A binder for this site on a PaaI family thioesterase from Pseudomonadota faced a mixed chemical problem. Exposed strands and their neighboring loops set greasy side chains among acids, bases and backbone polar groups, and covering the greasy parts risked cutting the polar ones off from water.

The target sequence: MTVRAVDFSLDPDKTGYELAQRWLEQRQPGGFFERLRVEPTEVSTGRMVLRCEIDEGHANLAGLVHGGVTASLIDMGGGGAAMTLIGADETILTSDLAVRYLAPGRLDRGPFIATGHVSHRSGRRMVAQVEVLDAAGTVLAEGSIGVAIRARSAQPGEDKAGDRR

The starting binder, a 120-residue nanobody: QVQLQESGGGLVQPGGSLRLSCAASGSISDIFLRGWYRQAPGKQREQVATIFSGGLTYYADSVKGRFTISRDNAKNTVYLQMNSLKPEDTAVYYCNARYWSRGGSSRTSWGQGTQVTVSS

Folding the sequences together gives this model.
């Protein structure tokens, strides 16, 4: 498969919401999402829910789900929620990540669910809150991410052919 | 705020069935998890069944195959169908909902509980 269904760099005319919805419909994110077995299950304005299928590849040395998996879900869930609020000329970058671990993740309690929502927006910044739960509904962690909004690069070819004064 | 209203508890014979209902009102669009829990005399409250807003369900081992959680989104109601009831299922059953509050934090609302008694 040479073309992924979700590739934000290939859809420069789409808002972040439209790109997130396409991801939800096609569930083929690639990259780190695929490596961790993470896919979206719900997308709405300022909100994203992710599902992570847990297997032995997520284990830490003690046989629990590695805390890095949970932190990644917070980053992805918050970033995804923020993505739903940007326009076609914008992109986002995570500027900070805070995680509070509340319970151990158990390998036999998958999938894990991350629910994220934007709690604050001001200027070129957003803050998203995320909660990670196991399949039984146990809260494993809560966290927040800071998100910087940036201009999306000009599309290839839009300005190259033009003579500027 | 989310408010929960439970119904459907009662007395049944071993092997019987009951269906519990839990209607939600208020800020229902912000709910991401609904569940049923129970507490028997002298025991800790324990998870029975949960359903995420995306449809994923989970059951305690002691009720798998006998209990089914389901929902009717038009009525904002979740149900617990309890079949093949045993005396050890006797407990007060509580529903809950976990949701994002206006201040950006998550919160849990609980119903008042409904008694289920399985006795011959």
């Amino acid at each position: 498969m040479t073309v992924r269904a979700v590739d934000f760099s290939l859809d420069p005319d789409k808002t972040g919401y439209e790109l997130a919805q396409r991801w939800l419909e096609q569930r083929q994110p690639g990259g780190f999402f695929e490596r961790l077995r993470v896919e979206p299950t719900e997308v709405s304005t300022g909100r994203m829910v992710l599902r992570c299928e847990i297997d032995e590849g997520h284990a830490n040395l003690a046989g629990l789900v590695h805390g890095g998996v949970t932190a990644s879900l917070i980053d992805m869930g918050g970033g995804g929620a923020a993505m739903t609020l940007i326009g076609a000329d914008e992109t986002i970058l995570t500027s900070d990540l805070a995680v509070r671990y509340l319970a151990p993740g158990r390998l036999d309690r998958g999938p894990f669910i991350a629910t994220g929502h934007v709690s604050h927006r001001s200027g070129r910044r957003m803050v998203a809150q995320v909660e990670v739960l196991d399949a039984a509904g146990t809260v494993l962690a809560e966290g927040s991410i800071g998100v910087a909004i940036r201009a999306r690069s000009a599309q290839p070819g839009e300005d190259k052919a033009g003579d500027r004064r | 705020q989310v408010q929960l209203q439970e119904s459907g508890g009662g007395l049944v014979q071993p092997g019987g069935s009951l269906r519990l209902s839990c209607a939600a009102s208020g800020s229902i669009s912000d709910i991401f998890l609904r569940g049923w829990y129970r507490q028997a005399p002298g025991k800790q409250r324990e998870q029975v069944a949960t359903i995420f807003s995306g449809g994923l369900t989970y059951y305690a081992d002691s009720v798998k195959g006998r209990f089914t959680i389901s929902r009717d989104n038009a009525k904002n109601t979740v149900y617990l169908q309890m079949n093949s009831l045993k005396p050890e299922d006797t407990a007060v059953y509580y529903c809950n909902a976990r949701y994002w509050s206006r201040g950006g934090s998550s919160r849990t609302s609980w119903g008042q509980g409904t008694q289920v008694t399985v006795s011959s």

Numbering runs sequentially along each chain, without an antibody scheme. Every structure and every effect on binding here came from a computer's prediction of the interface, and none was measured. At each step, a script made one or two swaps in the template, the best design so far, mostly within its three binding loops, CDR1 to CDR3.

## Step 1: Positions 54 and 58

Applied to the starting template, G to A at position 54 and Y to R at position 58 were predicted to disfavor binding strongly. In CDR2, the G54 backbone had hydrogen-bonded to target E42, while Y58 had rested on target A135 and A136. Arginine may be a poor cover for two alanines, but the variant could not be placed reliably, and either swap could have been responsible.

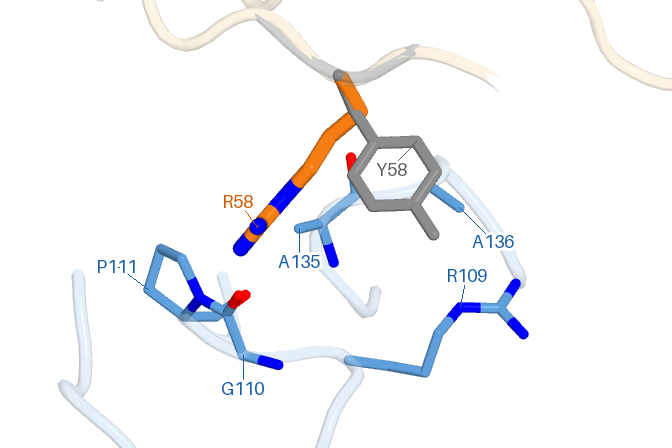
Y to R at position 58, overlaid on the earlier pose, with the old side chain gray, the new one orange and target residues, including A135 and A136, blue. Throughout, dashed lines are the polar contacts of just the one model drawn; the text goes by what most predictions agree on, which may be fewer bonds.

## Step 2: Positions 52 and 58

Swapping F to T at position 52 and Y to L at position 58 greatly weakened predicted binding. The binder's F52 had covered a nonpolar patch formed by target I113, L133 and A135. No dependable complex emerged, perhaps because removing two rings left CDR2 too little surface to lay against the target.

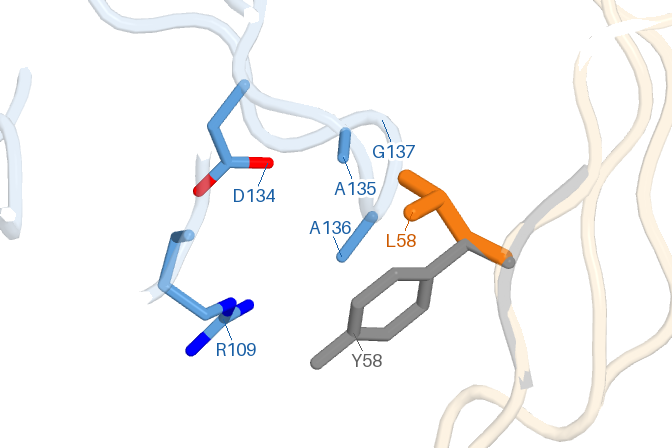
Y to L at position 58, overlaid on the earlier pose near target A135 and A136.

## Step 3: Positions 53 and 104

The binder carrying S to R at position 53 and G to A at position 104 fell far below the template in modelled binding. Its S53 had hydrogen-bonded to target E42, while G104 in CDR3 had only grazed target H117, S119 and Q129. Arginine could in principle pair with E42, but it is bulky, and target R47 lay nearby. The new geometry was too uncertain to test that explanation.

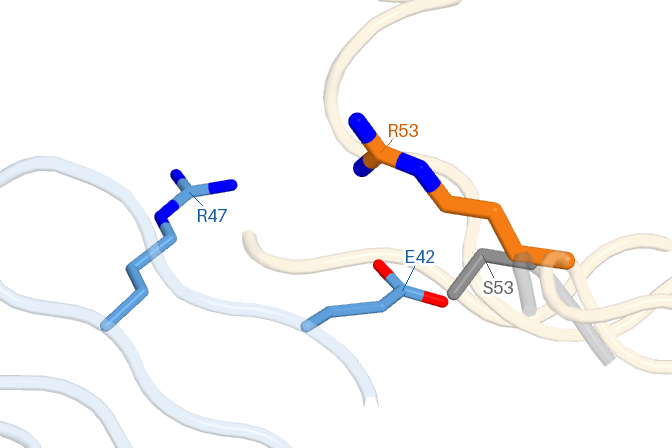
S to R at position 53, with target E42 and R47.

## Step 4: Positions 50 and 53

On the same template, T to I at position 50 and S to E at position 53 disfavored predicted binding. The binder's I50 packed against target A136, giving up threonine's hydrogen bond to the A135 backbone. Its E53 pressed against target E42, where two negative charges probably repelled each other. Binder D30 gained a salt bridge to target R47, but binder F32, L33 and G54 all lost contacts.

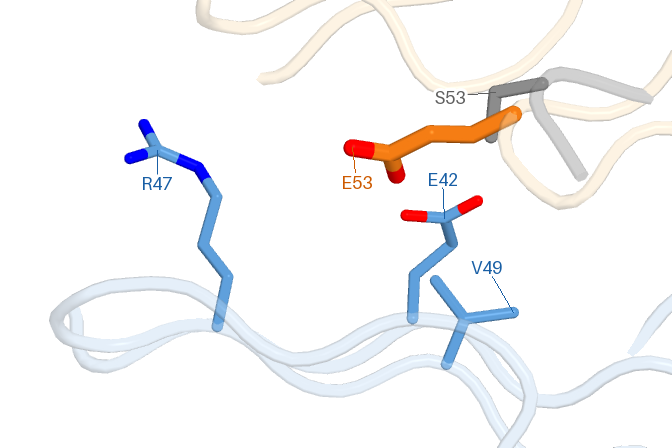
S to E at position 53, with target E42, R47 and V49.

## Step 5: Positions 53 and 98

Changing S to R at position 53 and R to K at position 98 sharply weakened computed binding. In CDR3, R98 had formed a salt bridge with target E131 and leaned on V139. Lysine kept the charge without arginine's broad hydrogen-bonding tip. That may have mattered, but there was no trustworthy structure, and binder R53 had already appeared in a losing pair.

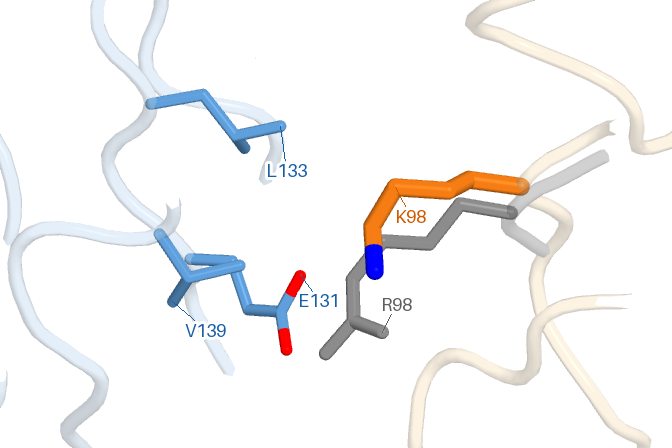
R to K at position 98, with target E131, L133 and V139.

## Step 6: Positions 33 and 58

With L to T at position 33 and Y to V at position 58, the binder was predicted to underperform the template by a wide margin. Its L33, in CDR1, had touched target G137, next to the alanines under binder Y58. The shorter replacements may have been unable to reach this target loop, though their placement remained unresolved.

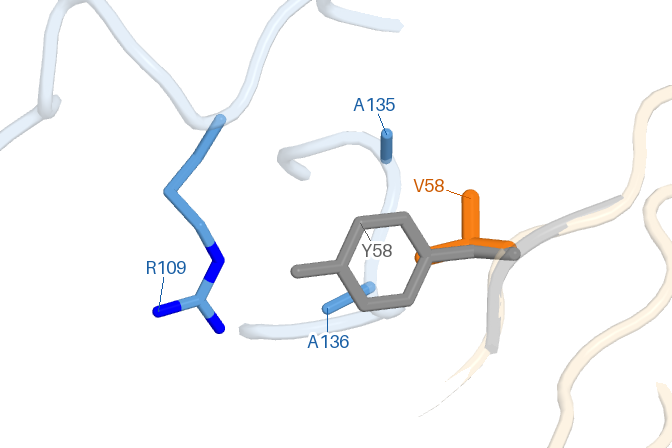
Y to V at position 58, overlaid on the earlier pose near target R109, A135 and A136.

## Step 7: Position 52

Applied alone, F to H at position 52 strongly disfavored binding in the prediction. Histidine offered a smaller, more polar ring where phenylalanine had covered target I113, L133 and A135, and no convincing arrangement was found. The swap itself was costly in this template, possibly through lost nonpolar packing.

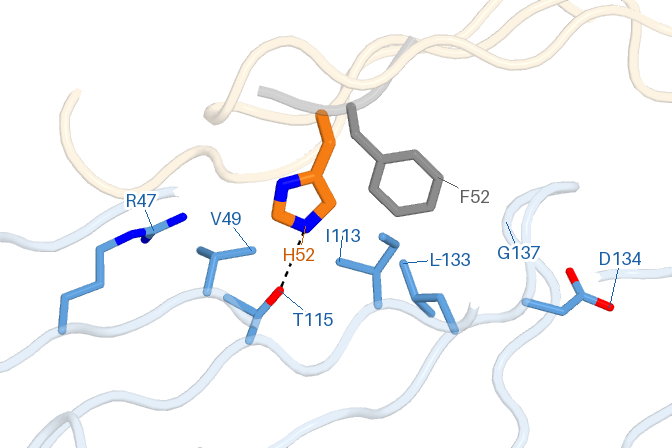
F to H at position 52, with target I113, L133 and D134.

## Step 8: Positions 99 and 103

Swapping Y to D at position 99 and G to S at position 103 greatly weakened modelled binding. Neither CDR3 residue had held a steady contact with the target, and the variant had no reliable placement, so contacts did not explain the loss. A change in the loop's preferred shape was one possibility.

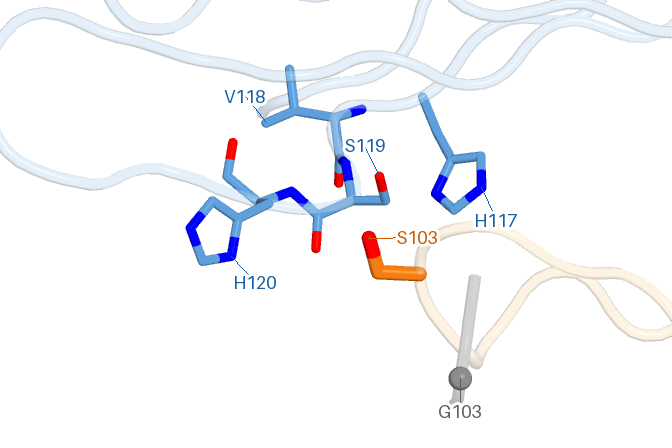
G to S at position 103, overlaid on the earlier pose near target H117, S119 and H120.

## Step 9: Positions 50 and 104

A binder bearing T to I at position 50 and G to E at position 104 trailed far behind the template in predicted binding. It lacked the hydroxyl that had bonded to the target's A135 backbone, and carried an acid where glycine had skimmed the target's strands. Without a credible complex, the two effects could not be separated.

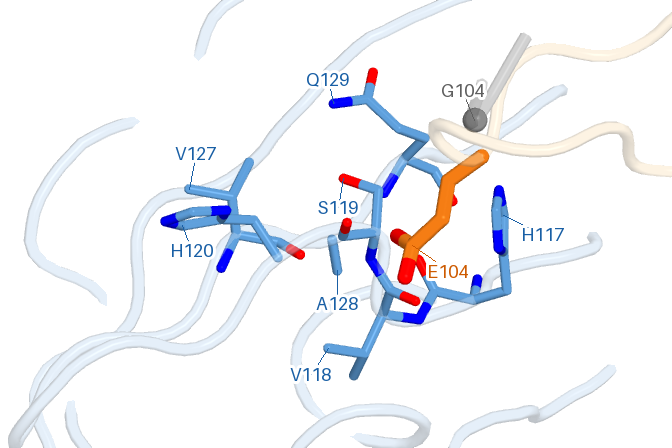
G to E at position 104, overlaid on the earlier pose near target H117, S119 and Q129.

## Step 10: Positions 53 and 100

Introduced together, S to R at position 53 and W to M at position 100 heavily disfavored computed binding. The binder's W100 had spread across target T115, H117, Q129, V130 and E131, and hydrogen-bonded to T115. Slender methionine probably could not replace that broad ring, but the variant's fit was uncertain and the arginine may have shared the blame.

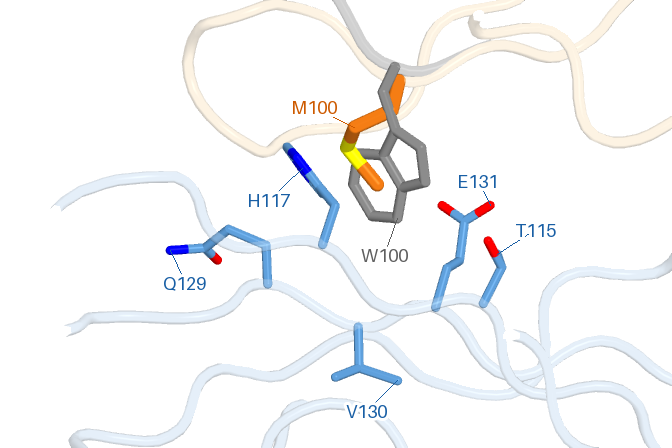
W to M at position 100, overlaid on the earlier pose near target T115, H117 and E131.

## Step 11: Position 105

Changing S to R at position 105 strengthened predicted binding to the target. This CDR3 position made no persistent contact before or after, so the contacts left the gain unexplained. R105 was carried forward in the new template.

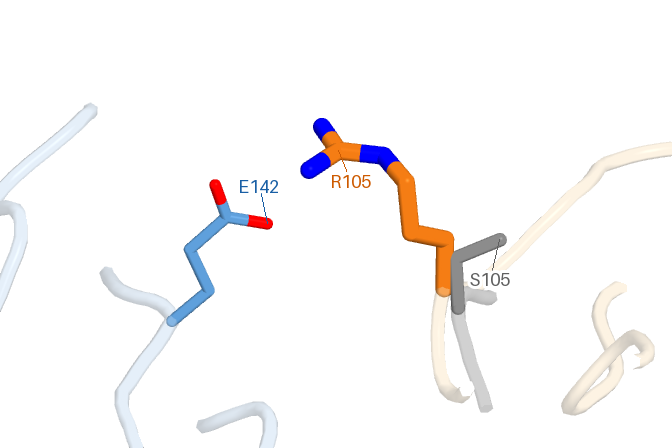
S to R at position 105, with target E142.

## Step 12: Positions 29 and 52

The variant with S to G at position 29 and F to Y at position 52 was expected to bind far less well than the new template. Binder S29 had made no lasting contact, while tyrosine added a hydroxyl to the ring lying on target I113 and L133. Crowding there or a looser CDR1 could have hurt, but no clear binding arrangement emerged.

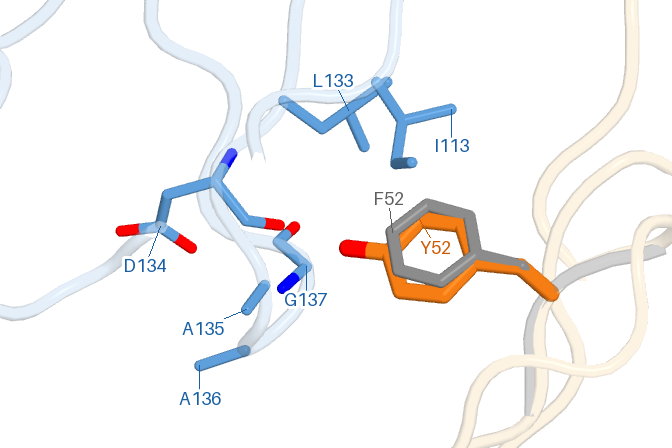
F to Y at position 52, overlaid on the earlier pose near target I113, L133 and A135.

## Step 13: Positions 30 and 54

Applied to the template, D to N at position 30 and G to D at position 54 favored predicted binding. Binder position 30 had no steady contact in either form. D54 kept the backbone hydrogen bond to target E42, packed against T41 and E42, and added a hydrogen bond to T41 and a salt bridge to R51. Binder L56 also settled against target R51. The acid's new partners offered the likeliest explanation, although neither swap was tested alone. Both joined the template.

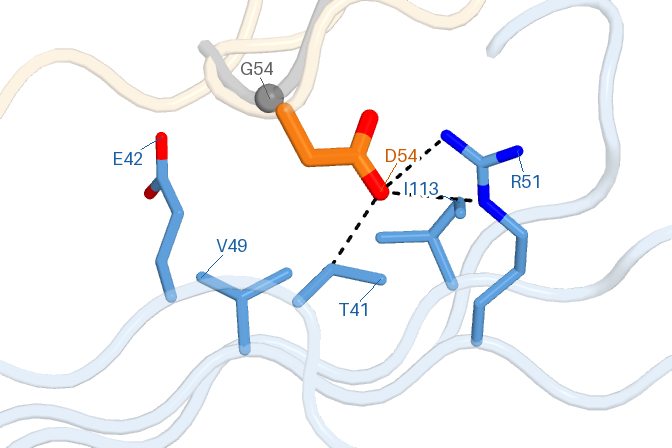
G to D at position 54, with target T41, E42 and R51.

## Step 14: Positions 31 and 104

Swapping I to F at position 31 and G to P at position 104 severely weakened modelled binding. The binder's I31 had brushed target R47, whereas F31 found no stable partner. Its P104 packed against target Q129. These small contact changes hardly accounted for the loss, though proline may have restricted a CDR3 backbone that needed glycine's freedom.

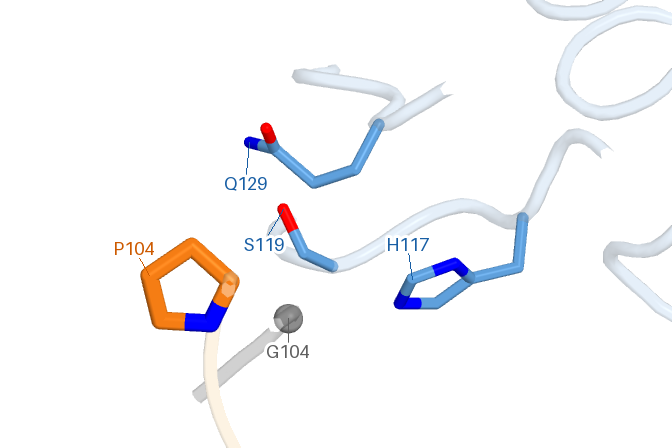
G to P at position 104, with target H117, S119 and Q129.

## Step 15: Positions 52 and 106

The binder carrying F to H at position 52 and S to A at position 106 outperformed the template in predicted binding. Its H52 still covered target I113 and L133, and now hydrogen-bonded to the backbone of D134 and A135. Binder A106 traded serine's hydrogen bond to target E131 for packing, and binder L33 gained contact with target L133.

The same histidine had fared very poorly in step 7, so its value apparently depended on A106, the swaps adopted in between, or both. H52 and A106 were kept.

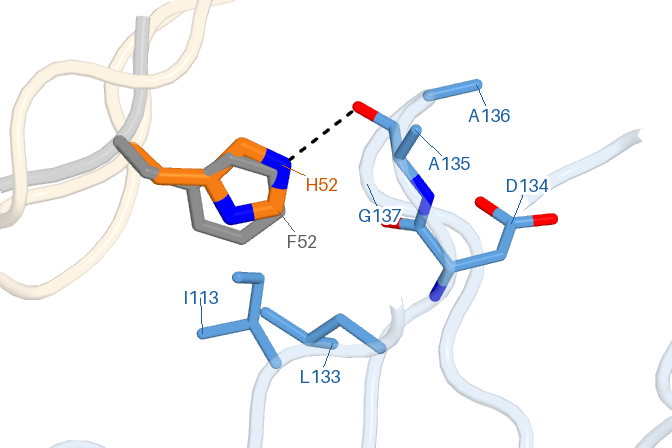
F to H at position 52, with target I113, L133, D134 and A135.

## Step 16: Positions 53 and 54

On this template, S to K at position 53 and D to I at position 54 strongly disfavored computed binding. Binder S53 had hydrogen-bonded to both target E42 and R47. Lysine formed a salt bridge with E42 but brought its positive charge close to R47. Binder I54 packed against target T41, V49 and I113, sacrificing the T41 hydrogen bond and R51 salt bridge.

The binder's H52 and L56 also lost contacts, while N30 and R98 gained some. The extra nonpolar surface seemingly could not repay a disrupted polar network.

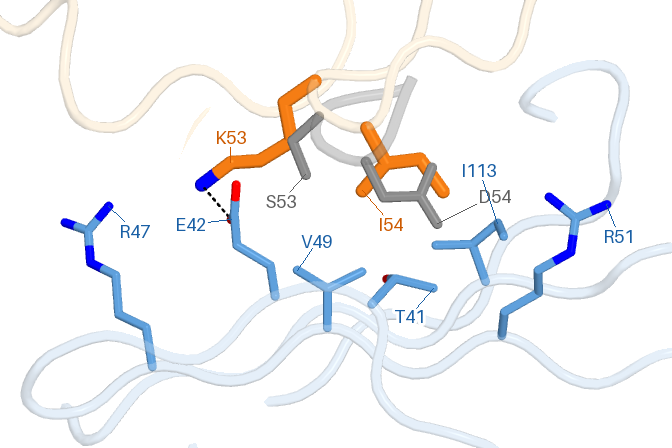
S to K at position 53 and D to I at position 54, with target T41, E42, R47 and R51.

## Step 17: Positions 50 and 98

Changing T to L at position 50 and R to F at position 98 greatly weakened predicted binding. By now, binder T50 only skimmed target A136, while R98 still paired with target E131. Losing that salt bridge seemed the likelier cause, but the variant gave no dependable structure to check.

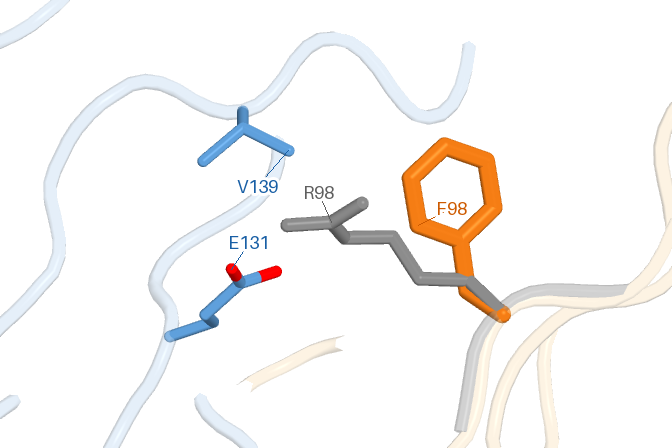
R to F at position 98, overlaid on the earlier pose near target E131 and V139.

## Step 18: Position 31

With I to V at position 31, the binder roughly matched the template in modelled binding. Both side chains made only glancing contact with target R47, so trimming one carbon probably changed little. The template kept I31.

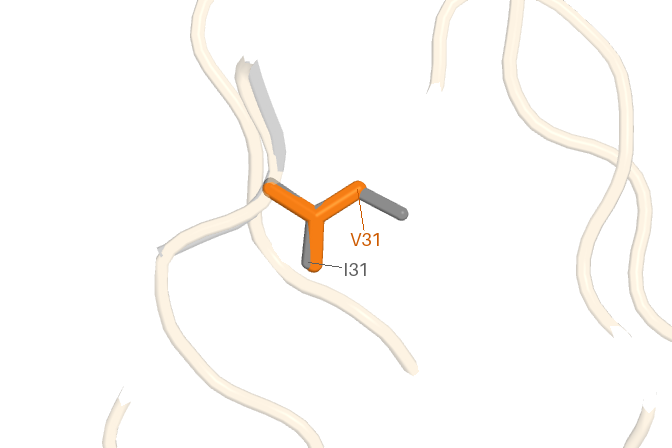
I to V at position 31, with no target residue near enough to draw.

## What the predictions favored

The best design came from step 15, and its predicted binding was far better than the starting binder's, with a confidently modelled interface. It carried D to N at position 30, F to H at position 52, G to D at position 54, S to R at position 105 and S to A at position 106.

The final sequence: QVQLQESGGGLVQPGGSLRLSCAASGSISNIFLRGWYRQAPGKQREQVATIHSDGLTYYADSVKGRFTISRDNAKNTVYLQMNSLKPEDTAVYYCNARYWSRGGRARTSWGQGTQVTVSS

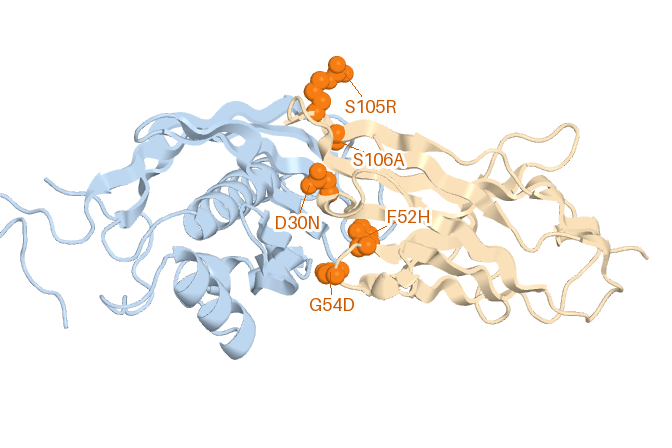
The final complex, with the target pale blue, the binder pale orange and the side chains changed from the start as orange spheres.

The predictions favored a binder that covered the target's nonpolar patches with rings and leucines. Binder F32 and L33 gathered around target L133, L56 lay on target I113, Y58 on target A135 and A136, and W100 across the strands around target H117. Position 52 suited a compact ring: phenylalanine at first, or histidine bonding to the target backbone once the other swaps were present.

Around that core, they favored matched polar partners: a small, neutral serine at binder position 53 between target E42 and R47, an acid at 54 facing target T41 and R51, and arginine at 98 against target E131. Arginine at 105 helped for no visible reason.

Most swaps came in pairs, so the cautions remained tentative. The predictions argued against putting a long, charged side chain at binder position 53, removing the rings at 52, 58 or 100, replacing the glycine at 104, or trading the salt bridges at 54 and 98 for greasy bulk.